Mutating a nanobody against a FecR family protein

The target is a FecR family protein from Comamonadaceae.

Target sequence: MFFPTLGWRCLPVLLLLSCQAFAQSSTIGYVKTVGGDASLVLGSDTTAAVVGMPIQEGHILKTGNAGGLGVVLKDNTSLSLGSNSEMAVRDFLYLPGKDALKLELGLVRGTLYYISGVIAKLRPDAVAIKTPTGMIGVRGTQFLVLVDPEDAK

Starting nanobody, numbered sequentially along the chain: QVQLVESGGGSVQPGESLRLSCQASGRDISDLFMAWYRQAPGKQRELVARISNEDVALYGDSAWGRFTISRDNTRNTVYLQMTSLNVEDTAVYYCNGREFSFSSLSPGDKYWGRGTQVTVSS

A model of the two together, with the target as the first chain:
């Protein structure tokens, strides 16, 4: 009975390949609708928005003059941006089994239509929308926020 | 033609209260975002408060905890209740209206009142 001795040389290569899989941040939601000029920015990378594209913490959502962008977060929060809008999803913590809930949005300019998801239904005080002039808490199940360019000062 | 007319300004002492009113005509405020801005001598105009068509209020840092914006759609009027006034609140206060299309989530034309003077002095 012979068994080949050459099989042991592949083990070092397999160990090197196993270290590559952890670099991706967790997905917090997805792009649901895109109209006109809409993009996602992460760090220095700008990508045109496409339906089904994953959202991560630190993404900045942008729309141009005729743009629109709708996203749904993993807690079913719905966020719709109108034209000339810029918003970040700054914090998203959705661990309801551990009572760990947080949603913080940064609306720099433009229009946000917000529809409450599970975080807001379980703990409305865990949701905040920060703007250049102040912070807005949840008001009912759905509402509009407008930040004029003049307010950015 | 859309018109916004402010009233309720005047001279008060520090710690006192005032209520400003903004009467709109030519447009229903139920379709608008309404706001109060102010401009102190030698300063740029700043947002004091904005209220959405669904009564969601946003306050500037200078107004937080002391001022309240509200609307009465049946009277086509927006209010600013100011409490605990201090000298730094001396300014001309302007009512503002902003057109908004819900179907496109797009703001449109702006409307401005002529302003009402608020003076806080000891």
């Amino acid at each position: 009975m012979f068994f080949p001795t050459l099989g042991w040389r592949c083990l070092p290569v397999l160990l090197l390949l196993s270290c590559q899989a952890f670099a991706q941040s967790s997905t917090i939601g997805y792009v649901k609708t895109v109209g006109g000029d809409a993009s996602l920015v992460l760090g220095s990378d700008t990508t045109a928005a496409v339906v089904g594209m994953p959202i991560q913490e630190g993404h900045i959502l942008k729309t141009g003059n005729a743009g629109g962008l709708g996203v749904v977060l993993k807690d079913n929060t719905s966020l719709s941006l109108g034209s000339n809008s810029e918003m970040a999803v700054r914090d998203f913590l959705y661990l309801p089994g551990k009572d760990a809930l947080k949603l913080e949005l940064g609306l720099v300019r433009g229009t946000l239509y917000y529809i409450s998801g599970v975080i807001a239904k379980l703990r409305p005080d865990a949701v905040a929308i920060k703007t250049p002039t102040g912070m807005i808490g949840v008001r009912g199940t759905q509402f509009l926020v407008l930040v004029d360019p003049e307010d950015a000062k | 033609q859309v018109q916004l007319v402010e009233s309720g300004g005047g001279s008060v002492q520090p710690g006192e209260s005032l209520r400003l009113s903004c009467q709109a005509s030519g447009r229903d405020i139920s379709d608008l975002f309404m706001a109060w801005y102010r401009q102190a001598p030698g300063k740029q105009r700043e947002l004091v408060a904005r209220i959405s068509n669904e009564d969601v209020a946003l306050y500037g840092d200078s107004a937080w905890g002391r001022f309240t914006i509200s609307r009465d759609n049946t009277r086509n009027t927006v209010y600013l209740q100011m409490t605990s006034l201090n000298v730094e609140d001396t300014a001309v206060y302007y009512c503002n209206g902003r057109e908004f299309s819900f179907s496109s989530l797009s703001p449109g034309d702006k409307y401005w009142g002529r302003g009402t003077q608020v003076t806080v002095s000891s």

All structures and binding effects described here are computed estimates that only experiments could confirm.

The first mutant is F33M+L105G. The nanobody's F33, in CDR1, packs on target L144 and L146, while its L105, in CDR3, rests on target S80, G82 and Y113. If these mutations are made, binding is likely to be much poorer, and the starting design remains the incumbent. No reliable pose emerges. Losing both an aromatic ring and a leucine side chain may strip away too much nonpolar surface.

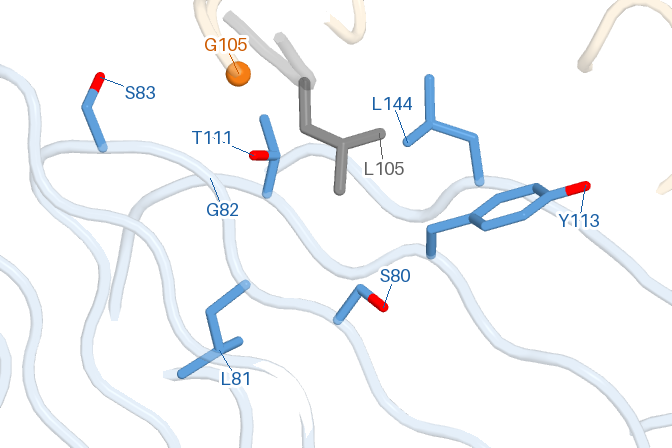
L105G near target S80, G82 and Y113, with the old side chain in gray, the new residue in orange and target residues in blue. Throughout, dashed lines are the polar contacts of just the one model drawn; some don't hold up in repeat predictions, and the text doesn't count them.

Y59E+F102I changes a CDR2 tyrosine that grazes target T133 and G134, and a CDR3 phenylalanine lying against target Y113 and L144. Once both changes are made, the predicted interaction is about as strong as before, and the incumbent stays. E59 remains peripheral, and I102 keeps L144 but loses Y113. Elsewhere, binder W64 gains contact with target M135, perhaps offsetting small losses such as the hydrogen bond from binder S106 to target S83.

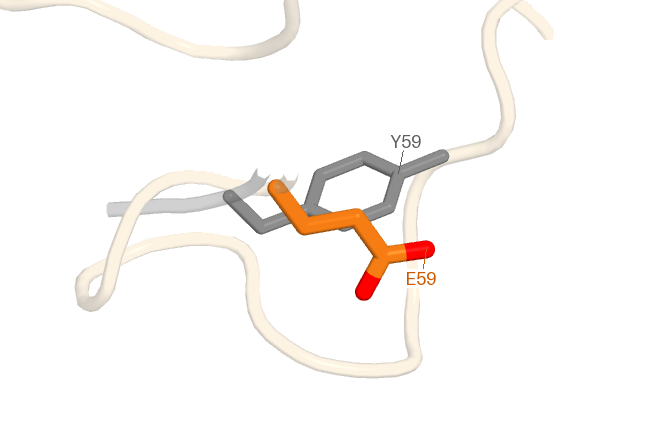
Y59E, with no target residue close enough to be drawn.

R98S+L105F alters CDR3, where R98 packs on target L146 and forms a salt bridge with D148, and L105 covers the patch around target Y113. According to the prediction, the pair makes the binder far worse at holding the target, and it is discarded. The complex cannot be modelled with confidence. Serine may leave a gap over L146, or phenylalanine may crowd the leucine's site.

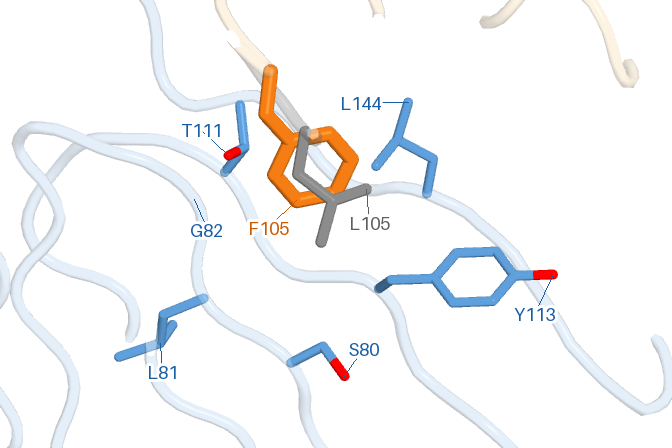
L105F near target S80, G82 and Y113.

F33W+V56I enlarges F33, which sits on target L144 and L146, and V56, a CDR2 residue against target R139 and F143. If both are introduced, binding is likely to be far poorer, so neither is kept. With no dependable pose to inspect, crowding is only a guess.

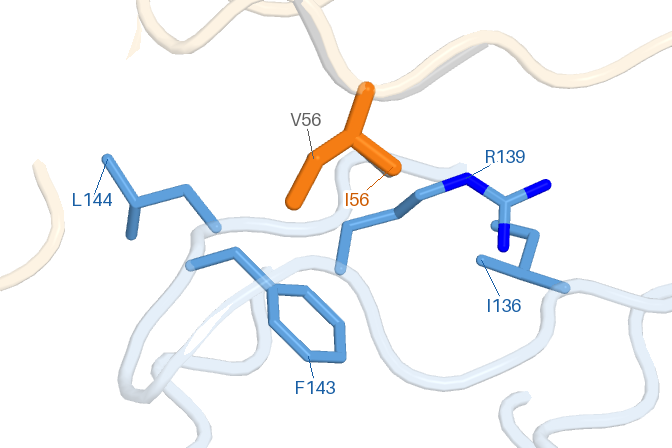
V56I laid onto the earlier design's pose, near target R139 and F143.

R98Y+P107F replaces two CDR3 residues that touch target L146, including the arginine paired with target D148. Once they are replaced, the predicted interaction is severely undermined, and the incumbent stands. The model finds no convincing placement. Two aromatic rings may be more than the space around L146 can take.

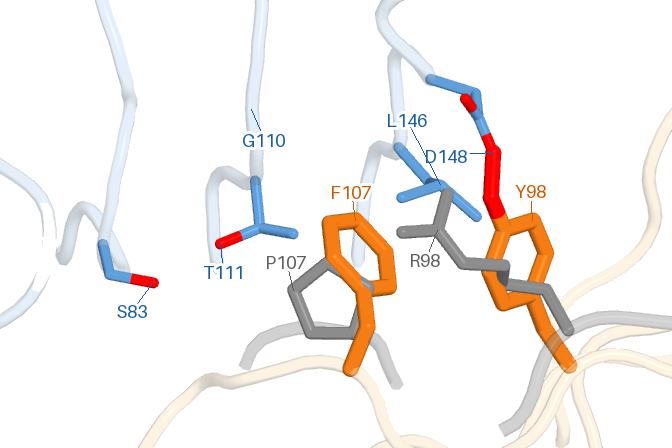
R98Y+P107F near target T111, L146 and D148.

In F102V+P107T, the old phenylalanine contacts target Y113 and L144, and the proline contacts target L146. According to the prediction, this binder is no better or worse at holding the target, and it is not adopted. V102 only brushes L144, T107 still packs on L146, and the bond from binder S106 to target S83 disappears. As with F102I, the ring at 102 seems dispensable when an aliphatic side chain takes its place.

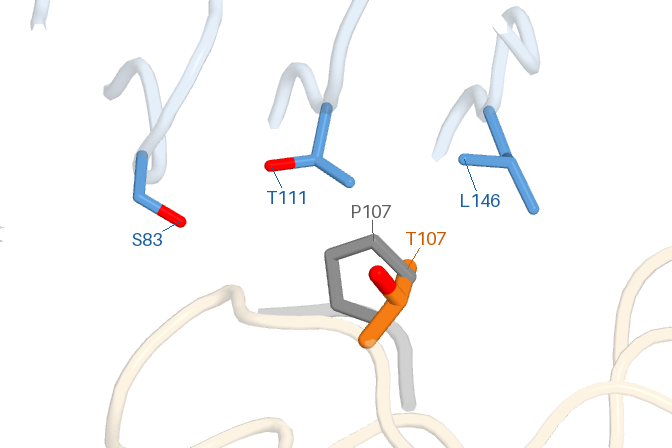
P107T near target S83, T111 and L146.

F100H+P107V pairs a change at F100, which lies in CDR3 over target T111 and L144, with another substitution of the proline on L146. If these are made, binding is likely to be much poorer, leaving the incumbent in place. No trustworthy pose results. Valine is close in shape to the threonine just tolerated, so suspicion falls on the polar histidine facing L144, although it is not tested alone.

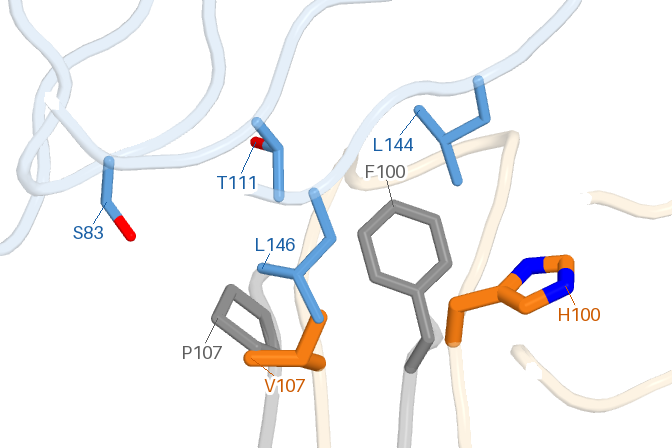
F100H+P107V near target T111, L144 and L146.

F102H+S106P changes the ring on target Y113 and L144 and the CDR3 serine that hydrogen bonds to target S83. Once this is done, the interaction is predicted to weaken sharply, and the mutant is dropped. Its pose is uncertain. Earlier mutants lose the S83 bond without net harm, so likelier causes are polarity at 102 or a proline constraining the loop.

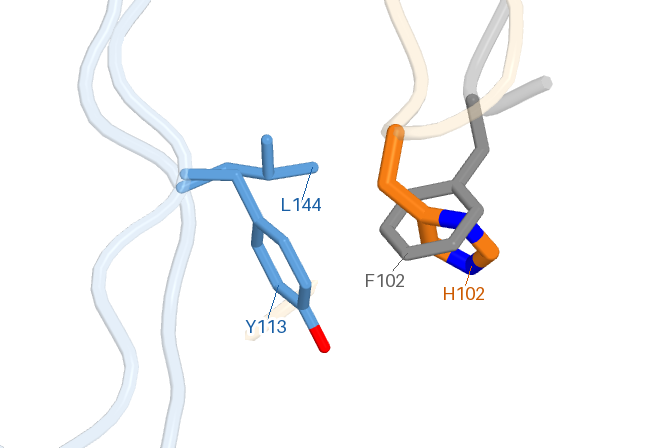
F102H laid onto the earlier design's pose, near target Y113 and L144.

V56T+R98I alters the valine against target R139 and F143 and the arginine that meets target L146 and D148. According to the prediction, it makes the binder better at holding the target, and it becomes the incumbent. T56 keeps contact with F143, and I98 packs on L146 and D148. Binder Y37 now touches target E150, while binder K110 loses its salt bridge to that residue. The arginine's charge is evidently not essential. Compact, nonpolar isoleucine may suit L146 better than serine or tyrosine, though each arrives with a different partner mutation.

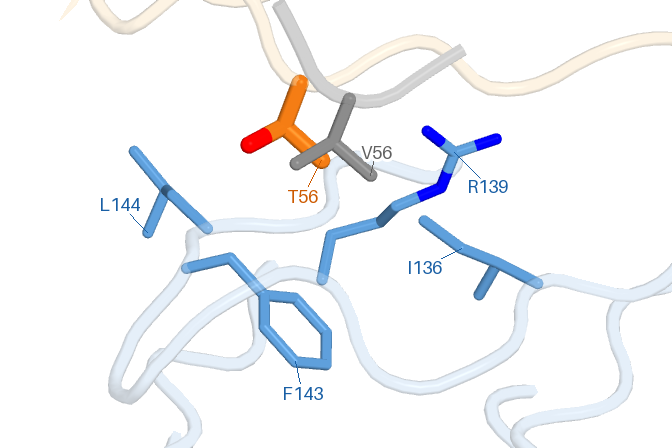
V56T near target I136, R139 and F143.

T56I+S106R starts from this new incumbent, where T56 packs on target F143 and S106 bonds to target S83. If both mutations are made, binding is likely to be poorer, so they are set aside. I56 reaches R139 as well as F143, and R106 bonds to the backbone of target N65 instead of to S83. These contacts do not readily explain the decline.

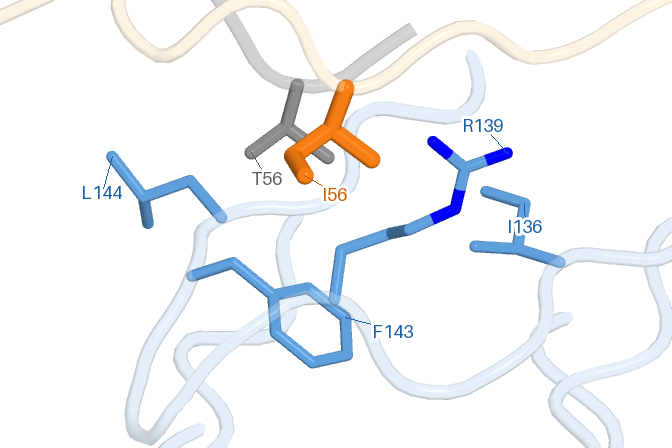
T56I near target I136, R139 and F143.

T56I+L58V combines the same replacement of the threonine on F143 with a shortening of CDR2's L58, which now only skims target T131, T133, G134, I136 and L146. Once these are in place, the predicted interaction is undermined, and the incumbent is retained. I56 again touches R139 and F143, and V58 packs on I136. Every mutant carrying I56 has fared worse, hinting that a small polar side chain fits better here.

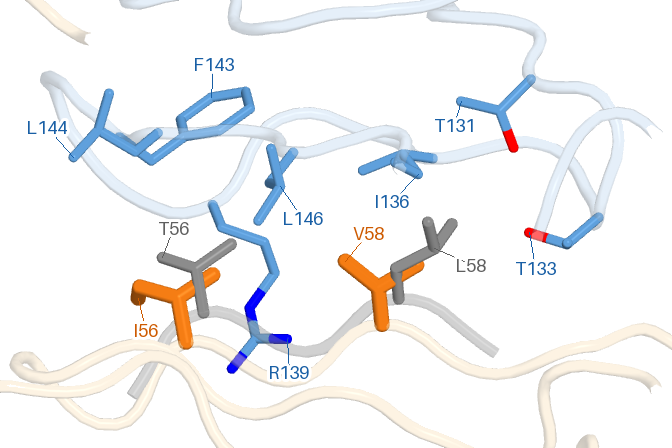
T56I+L58V near target I136, R139 and F143.

S104K+L105P changes CDR3 neighbors: S104 lightly touches target G82 and S83, and L105 packs on target S80 and Y113. According to the prediction, the binder becomes far worse at holding the target, and neither change is carried forward. No credible pose is found. Glycine, phenylalanine and proline at 105 have all accompanied large losses, suggesting that leucine's size and shape matter.

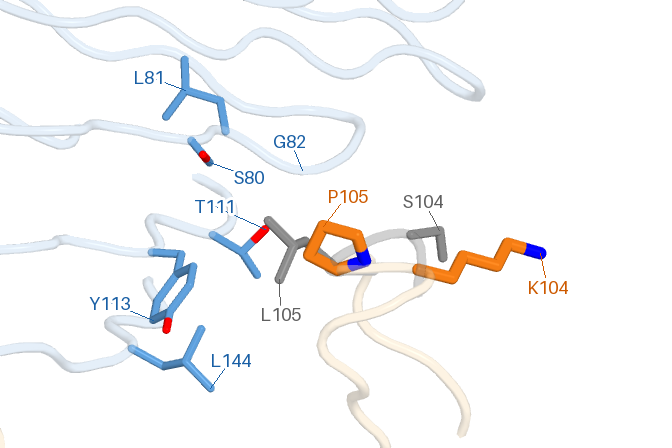
S104K+L105P near target S80, G82 and Y113.

S52A+P107L involves two residues now at the fringe, with CDR2's S52 grazing target L144 and P107 grazing target S83, T111 and L146. If both are mutated, binding is likely to be better, and this mutant takes over as the incumbent. A52 stays marginal, while L107 packs on L146, plausibly through its longer nonpolar reach. Binder A57 and Y59 form backbone hydrogen bonds with target G137 and M135, respectively, as in paired β-strands, and binder L58 packs on M135. Some contacts go, including the bond from binder R50 to the backbone of target L146. The strand pairing may explain the gain, but neither mutation can be credited alone.

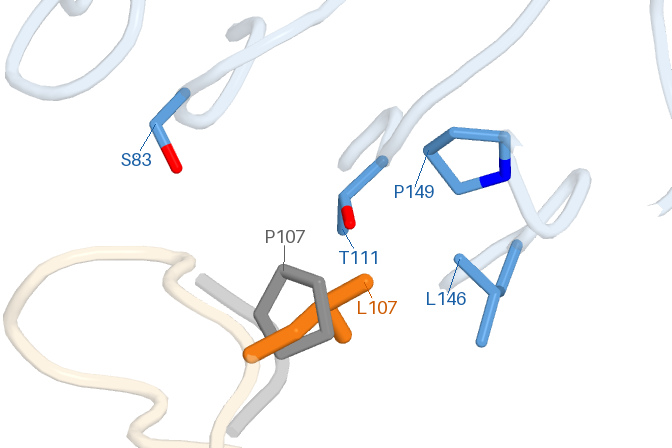
P107L near target S83, T111 and L146.

T56E+F102Y alters the threonine, which now bonds to the backbone of target V138 and packs on R139 and F143, and the ring on target Y113 and L144. Once both are changed, the predicted interaction is greatly undermined, and the incumbent holds. E56 bonds to the backbone of R139 and G140 instead, and Y102 loses Y113. The backbone pairing of binder A57 and Y59 vanishes, which probably outweighs a salt bridge gained between binder R50 and target D151.

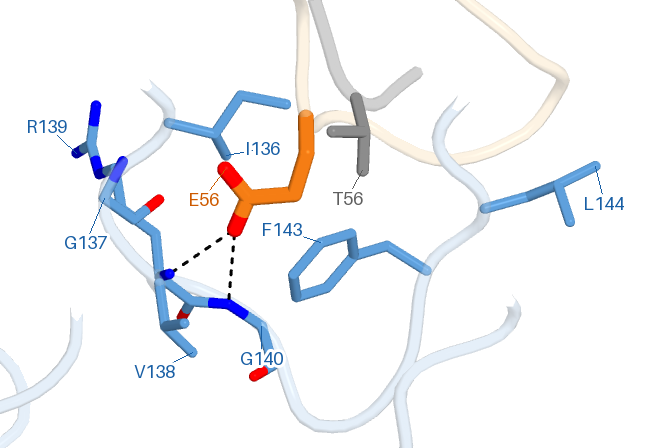
T56E near target V138, R139, G140 and F143.

T56V+L107V removes the hydroxyl from the residue bonded to target V138 and shortens the leucine on target L146. According to the prediction, this makes the binder worse at holding the target, and it is not kept. V56 packs only on F143, V107 still reaches L146, and the bonds from binder A57 to G137 and Y59 to M135 are again lost. Since valine is nearly threonine's shape, the hydroxyl may help hold CDR2 against the target strand, though L107V could contribute.

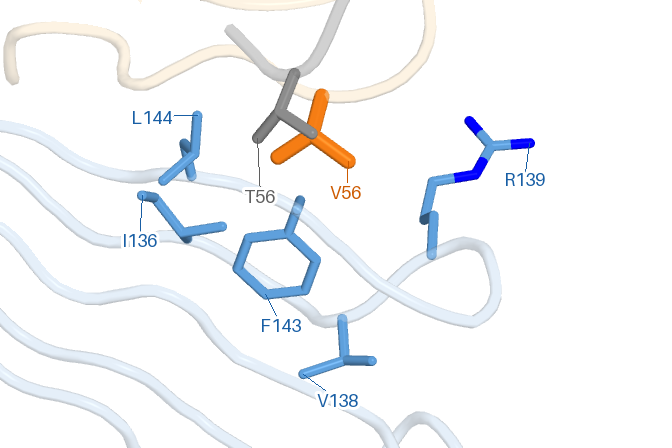
T56V near target V138, R139 and F143.

The best design overall is therefore S52A+V56T+R98I+P107L, predicted to bind far better than the start, with a confidently modelled interface.

Final sequence: QVQLVESGGGSVQPGESLRLSCQASGRDISDLFMAWYRQAPGKQRELVARIANEDTALYGDSAWGRFTISRDNTRNTVYLQMTSLNVEDTAVYYCNGIEFSFSSLSLGDKYWGRGTQVTVSS

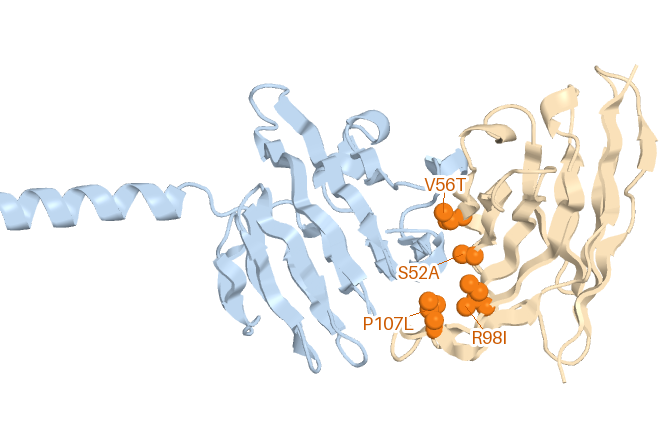
The whole final complex, with the target in pale blue, the binder in pale orange and the side chains that differ from the start as orange spheres.

For this target, the predictions favor nonpolar cover over the strands bearing L144, L146, T111 and Y113. The binder supplies it with aromatic F33 and F100, leucines at 105 and 107, and a hydrophobic residue at 102, with isoleucine preferred among the replacements tried at 98. They also favor CDR2 pairing with the target strand from M135 to V138, through the backbone of binder A57 and Y59, with a small hydroxyl-bearing threonine at 56 and packing from L58 and W64. Binder Y37 and K110 provide polar and positive partners for target D148, E150 and D151.

Although mutations were only tested in pairs, the predictions argue against replacing F33 or L105, placing polar rings at 100 or 102, adding prolines at 105 or 106, and crowding L146 with aromatics at 98 and 107. They also disfavor giving up T56, or trading the backbone pairing for an extra salt bridge.